# Design review: a minibinder against a Fromanvirus head-to-tail stopper

The binder covers a surface of strands and loops on the head-to-tail stopper of an unclassified Fromanvirus. The strands present aliphatic, aromatic and threonine side chains. One adjoining loop carries an aspartate and an asparagine, another a valine and a leucine.

Target sequence: MKVRNTGDTPAAELRPGDLVIRDNVVFEVKHVEYVPVAEKVRVDAEFTTVLATYSHQMDLSAHERLTRLELEV

Starting binder, 79 residues: NRERRQLLQIAEQFFSETGLDPEKASPNQIQIVSQRALSALGLPDKDDPFPVDASKFLSPEIFEKSEKLLKRLKKKYLQ

Modelled complex:
Amino acid sequence: MKVRNTGDTPAAELRPGDLVIRDNVVFEVKHVEYVPVAEKVRVDAEFTTVLATYSHQMDLSAHERLTRLELEV
Amino acid sequence: NRERRQLLQIAEQFFSETGLDPEKASPNQIQIVSQRALSALGLPDKDDPFPVDASKFLSPEIFEKSEKLLKRLKKKYLQ
Repeated sequence: MKVRNTGDTPAAELRPGDLVIRDNVVFEVKHVEYVPVAEKVRVDAEFTTVLATYSHQMDLSAHERLTRLELEV
Repeated sequence: NRERRQLLQIAEQFFSETGLDPEKASPNQIQIVSQRALSALGLPDKDDPFPVDASKFLSPEIFEKSEKLLKRLKKKYLQ
């Protein structure tokens, strides 16, 4: 799988289907929820290894920037 | 398929012998185990071009056990 870094994106701008990389793990965003009381974003994501696809939930500051990737065809 | 079953067995062996709990492992730790299972069999990681630094995400004890197991598995499967 070839990917291209498309630059940093605020967590609040993430959408289902987006790919982000954190600590060298690529996550596919499945759901994004804004938590208004805390100005936080709850992200439900998946990451895939040769073994399986795993679910992972992240609680991020709404203004935290994440590196977003795009698949190259 | 036979290759995937072998990878799963090797990954399970990594979890059990290092003491890393697969139910509590972080995404980095799970990815490290998958990469090491591939390495033990000499297989390319076609799906993940981003290597994870095992020394960064494993405790020294778990890292040492993982290194010993990897070396043993490479001897078993790669000669």

All structures and binding changes described here are computational predictions rather than experimental observations. Each step makes one substitution in the baseline, the best design up to that point, and is compared with it.

## The binder loop and the helical face

Step 1, p.Phe50Val, leaves predicted affinity about the same. Phe50, in a binder loop, lies against target Val3, Ile21, Asn24, Val26 and Leu69, whereas valine reaches only Asn24. The contacts do not explain why so much packing can go at so little cost. The baseline keeps phenylalanine.

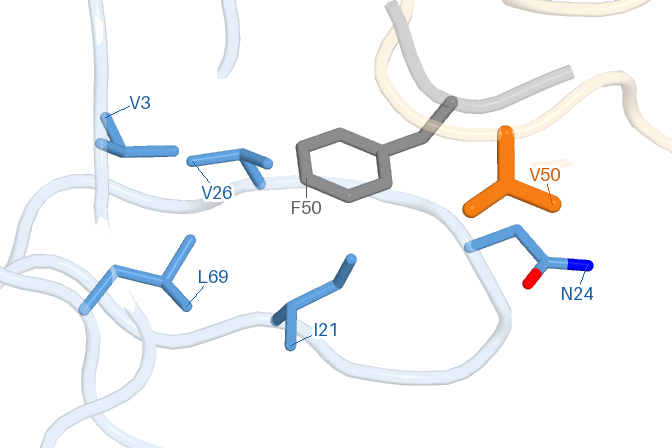
The p.Phe50Val site, with the old side chain gray, the new one orange, and target Val3, Ile21, Asn24, Val26 and Leu69 blue. The close-ups each come from a single predicted structure, whose polar contacts are dashed; only those that persist from model to model count as bonds in the text.

With p.Leu7Phe in step 2, the modelled interface deteriorates sharply. Leu7, on binder helix 1, rests against target Val50, but the phenylalanine variant cannot be placed reliably. The ring may fit this space poorly, and leucine stays.

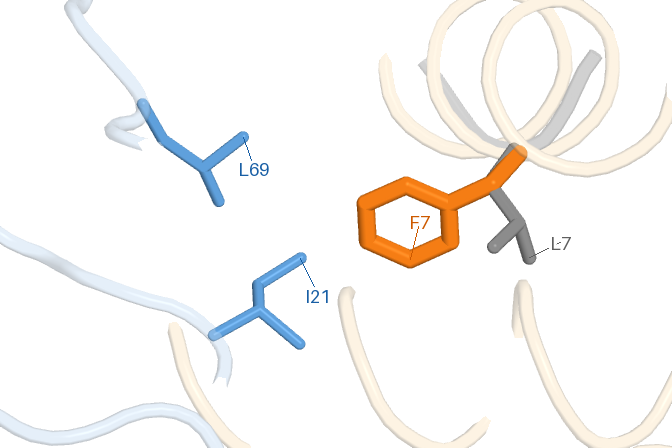
The p.Leu7Phe site, with the baseline superimposed on the variant's pose, and target Ile21 and Leu69.

Step 3, p.Ser34His, has little effect on predicted binding. On binder helix 2, histidine keeps serine's packing with target Thr49 and Leu51, hydrogen-bonds to Thr49 and reaches Tyr54. Target Leu51 also exchanges its contact with binder Ala11 for one with Leu7. The added contacts bring no net benefit, so histidine is not adopted.

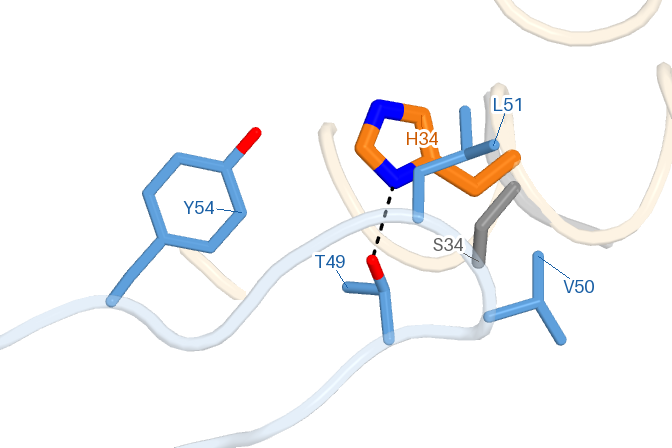
The p.Ser34His site beside target Thr49, Val50, Leu51 and Tyr54.

In step 4, p.Pro27Leu is predicted to weaken binding. Binder Pro27, on helix 2, sits against target Val25, Phe27, Phe47 and His56; with leucine, the binding geometry becomes uncertain. Proline's compact ring probably suits this largely aromatic patch, and it is retained.

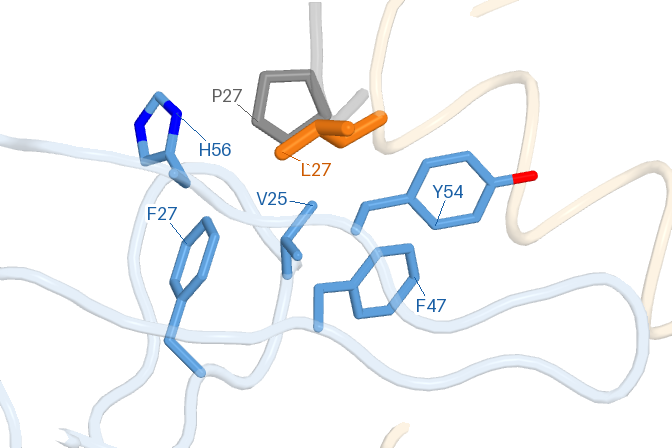
The p.Pro27Leu site among target Val25, Phe27, Phe47, Tyr54 and His56.

Predicted affinity decreases greatly with p.Ala11Gln in step 5. The methyl group of binder Ala11, on helix 1, meets target Leu51, while the glutamine variant has no dependable placement. A longer, polar side chain may be hard to accommodate against that leucine. Alanine remains.

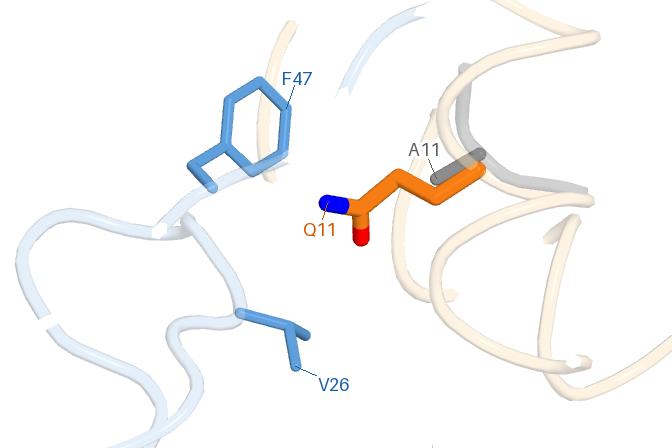
The p.Ala11Gln site, with the baseline superimposed on the variant's pose, and target Val26 and Phe47.

Step 6 introduces p.Ser34Ala, and the modelled interface improves. Alanine touches the same target residues as serine, Thr49 and Leu51. The gain plausibly comes from removing a hydroxyl from a mostly nonpolar contact; histidine may have offset its own polarity with its hydrogen bond. Ala34 enters the baseline.

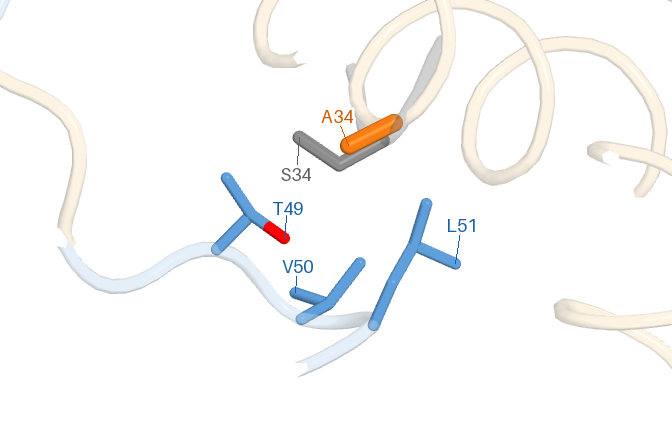
The p.Ser34Ala site beside target Thr49, Val50 and Leu51.

Step 7, p.Leu7Ala, is predicted to weaken binding severely. In this baseline, binder Leu7 only grazes target Val50 and Leu51, yet with alanine the binder's position is unresolved. Since both a larger and a smaller residue fare badly, leucine's shape may help seat helix 1. It is kept.

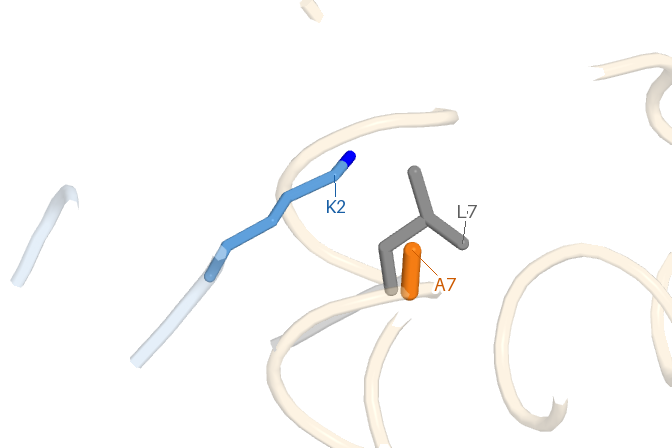
The p.Leu7Ala site, with the baseline superimposed on the variant's pose, and target Lys2.

## The target's Asp23–Asn24 loop and the periphery

With p.Asp48Asn in step 8, predicted affinity increases. Asp48, in a binder loop, has no persistent target contact, whereas asparagine hydrogen-bonds to the backbone of target Asn24. An amide can donate a hydrogen bond where a carboxylate cannot, and removing negative charge near target Asp23 may also help.

Nearby, binder Asn28 gains a hydrogen bond to the target Asp23 backbone, binder Lys56 forms a salt bridge with that aspartate, and binder Phe50 meets target Asn24. Binder Pro27 loses target Val25, and binder Gln31 loses its bond to the Asn24 backbone. Asn48 is carried forward with Ala34.

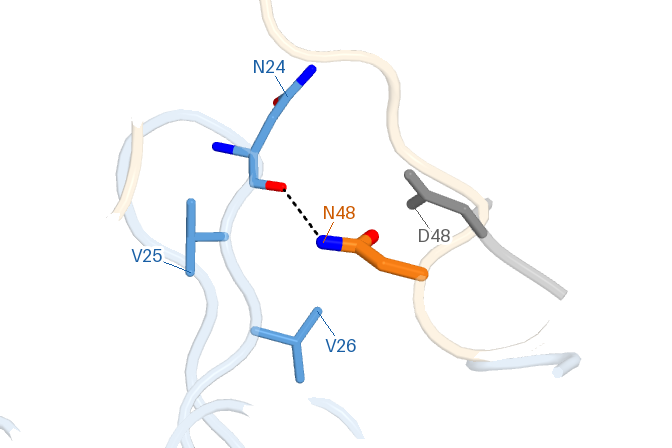
The p.Asp48Asn site beside target Asn24, Val25 and Val26.

The modelled interface rates about the same after step 9, p.Asn28Ser. On helix 2, serine preserves the hydrogen bond to the target Asp23 backbone. Binder Pro27 and Gln31 regain the contacts just lost, while binder Phe50 and Pro51 release target Asn24 and the Lys56 salt bridge opens. These shifts may cancel out, and the baseline is unchanged.

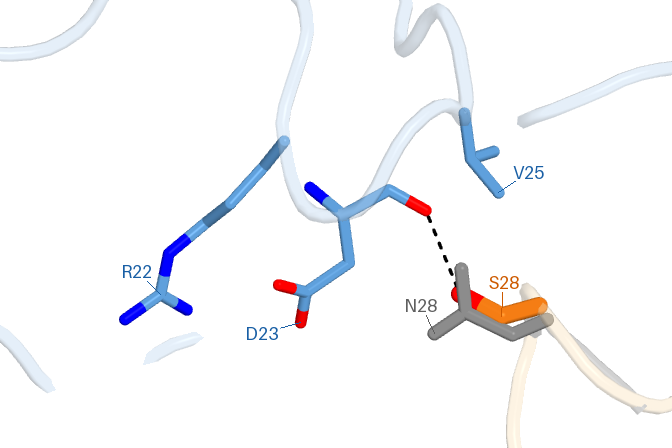
The p.Asn28Ser site beside target Arg22, Asp23 and Val25.

In step 10, p.Pro22Lys decreases predicted affinity. Neither residue at this binder loop position makes lasting contact with the target, but binder Phe50 loses target Asn24 and the Lys56 salt bridge disappears. Both losses are tolerated in step 9, so they are an incomplete explanation. Proline, which may hold the loop in shape, stays.

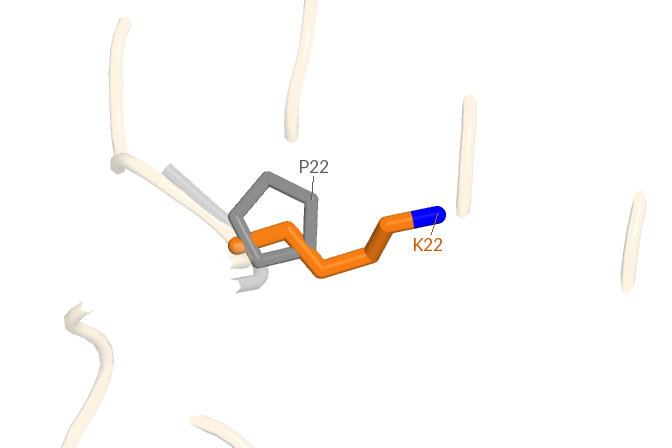
The p.Pro22Lys site, with no target residue close enough to be drawn.

Step 11, p.Asn28Arg, makes the modelled interface deteriorate markedly. Arginine trades the backbone hydrogen bond to target Asp23 for packing and a salt bridge with that residue, while binder Lys56 and Phe57 both lose contact with it. Binder Gln31 and Asn48 gain hydrogen bonds to the backbones of target Asn24 and Thr48, respectively. Arginine may be displacing the aspartate's existing partners, and it is not kept.

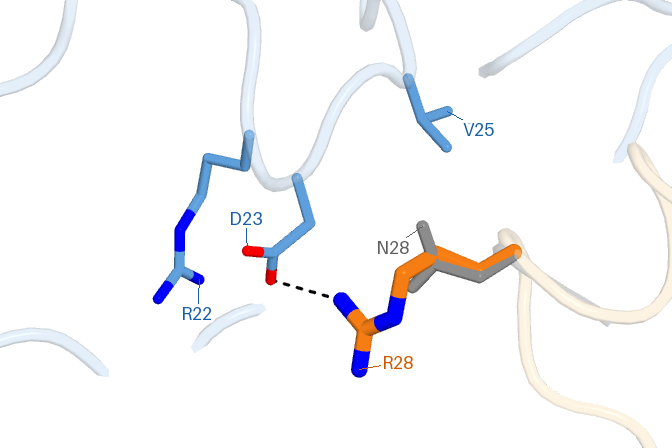
The p.Asn28Arg site beside target Arg22, Asp23 and Val25.

Step 12, p.Asn28Tyr, is predicted to strengthen binding. Tyrosine also gives up the backbone hydrogen bond, but lies against target Asp23 and Val25 with no contacts lost elsewhere. Its neutral ring probably covers more surface than asparagine or serine without competing for the aspartate's charge. Tyr28 joins the baseline.

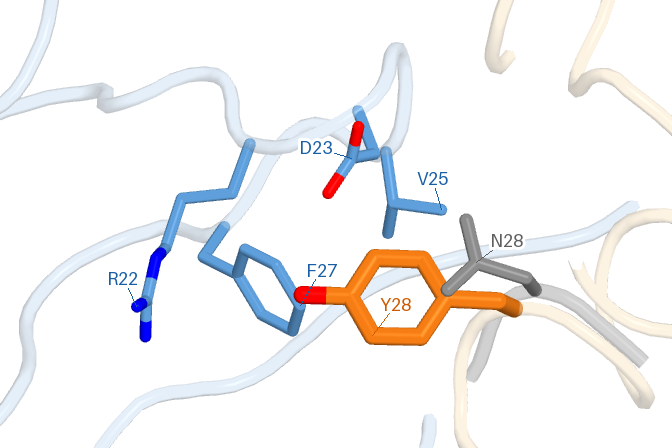
The p.Asn28Tyr site beside target Arg22, Asp23, Val25 and Phe27.

## The aromatic patch and its borders

Predicted affinity decreases steeply in step 13, p.Ile30Asn. Both side chains reach from binder helix 2 to target Phe47 and Tyr54; elsewhere, binder Tyr28 gains target Arg22 and binder Phe50 loses target Val3. The likely cost is burying a polar amide against aromatic rings without a compensating hydrogen bond. Isoleucine is retained.

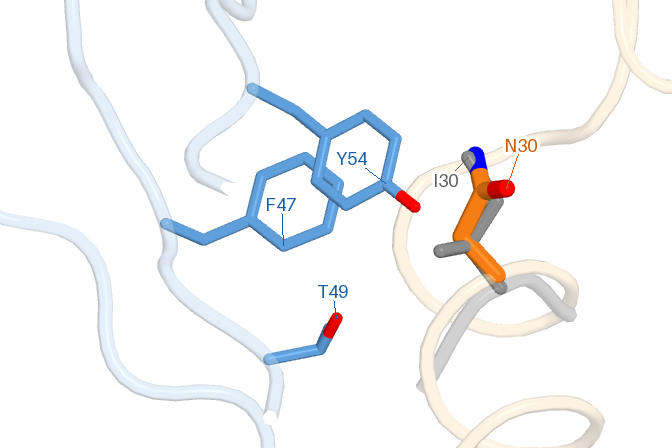
The p.Ile30Asn site beside target Phe47, Thr49 and Tyr54.

Step 14, p.Asp47Lys, leaves predicted binding essentially level. Binder loop residue Asp47 touches target Thr48 and Thr49, and lysine keeps both while extending to Val50. The sign of the charge appears to matter little beside these neutral residues. The baseline keeps aspartate.

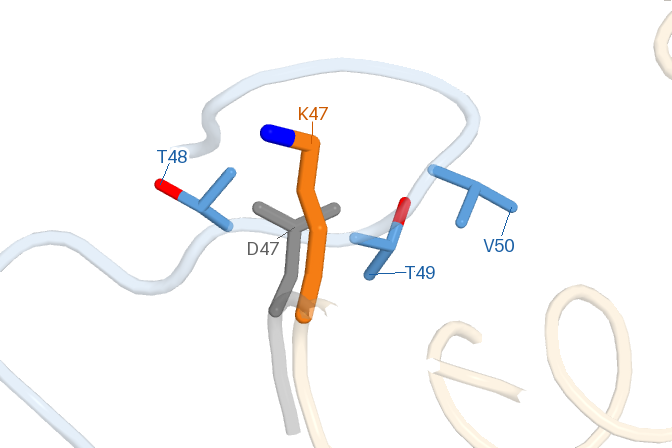
The p.Asp47Lys site beside target Thr48, Thr49 and Val50.

With p.Pro27Phe in step 15, the modelled interface deteriorates substantially. Binder Pro27 contacts target Phe27, Phe47 and His56, and the new ring keeps only the latter two. An aromatic patch does not necessarily favor an aromatic partner, perhaps because space here is limited. Proline stays.

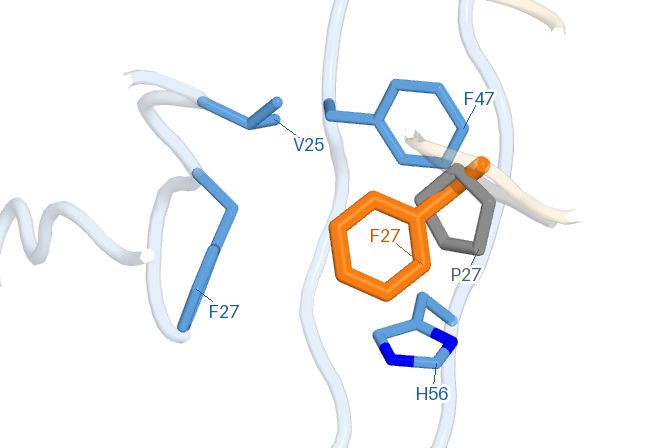
The binder's p.Pro27Phe site among target Val25, Phe27, Phe47 and His56.

Step 16, p.Pro27Ile, is predicted to weaken binding greatly. Isoleucine keeps proline's target partners, but binder Ile30 loses target Phe47. Together with leucine and phenylalanine, this suggests that proline's compact shape or backbone constraint matters more than hydrophobicity alone. The baseline stands.

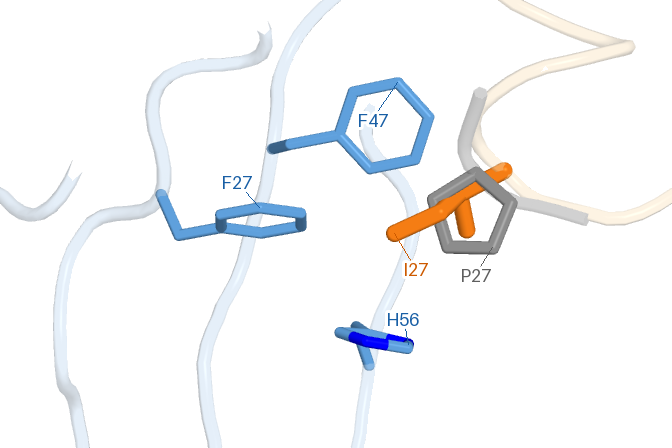
The binder's p.Pro27Ile site beside target Phe27, Phe47 and His56.

In step 17, p.Val52Tyr sharply decreases predicted affinity. Binder loop residue Val52 rests on target Asn24; tyrosine keeps that contact, hydrogen-bonds to the Asn24 backbone and reaches target Val25. These contacts do not account for the result, although the larger side chain might strain the loop. Valine remains.

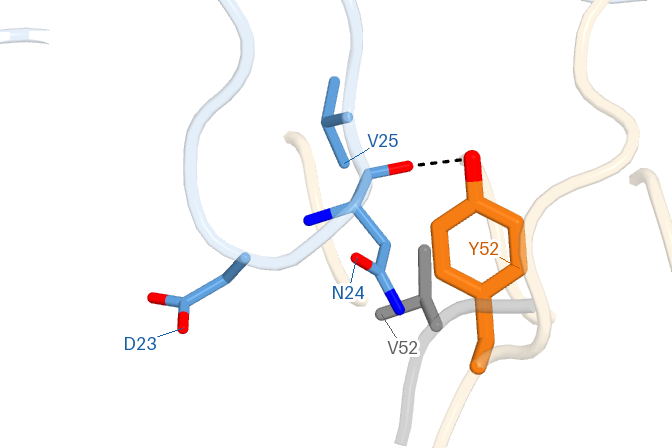
The p.Val52Tyr site beside target Asp23, Asn24 and Val25.

## The whole interface

The best design in the series carries p.Asn28Tyr/p.Ser34Ala/p.Asp48Asn. Its interface is modelled with confidence, and its predicted binding is far stronger than that of the starting binder.

Final sequence: NRERRQLLQIAEQFFSETGLDPEKASPYQIQIVAQRALSALGLPDKDNPFPVDASKFLSPEIFEKSEKLLKRLKKKYLQ

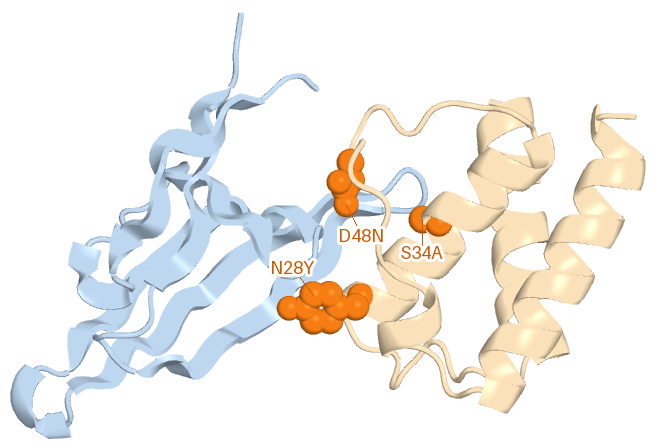
The final complex, with the target pale blue, the binder pale orange and the side chains that differ from the start as orange spheres.

The predictions favor closely fitted nonpolar side chains on the binder helices. Pro27 and Ile30 cover the target's aromatic patch of Phe27, Phe47, Tyr54 and His56. Binder Leu7, Ala11 and Ala34 meet target Thr49, Val50 and Leu51, alongside binder Arg4, Leu8 and Leu38, which are untested.

Around target Asp23, Asn24 and Val25, the predictions favor a neutral aromatic ring, tyrosine, at binder position 28 and an amide donor at 48, with valine kept at 52. Binder position 47 tolerates a charge reversal, and position 50 accepts the smaller valine.

The modelled results argue against larger hydrophobic residues at binder position 27, polar amides at 11 or 30, phenylalanine or alanine at 7, arginine at 28, tyrosine at 52 and lysine in place of the outlying Pro22. An added hydrogen bond or salt bridge does not by itself increase predicted affinity, so each needs weighing against the fit of the surrounding residues.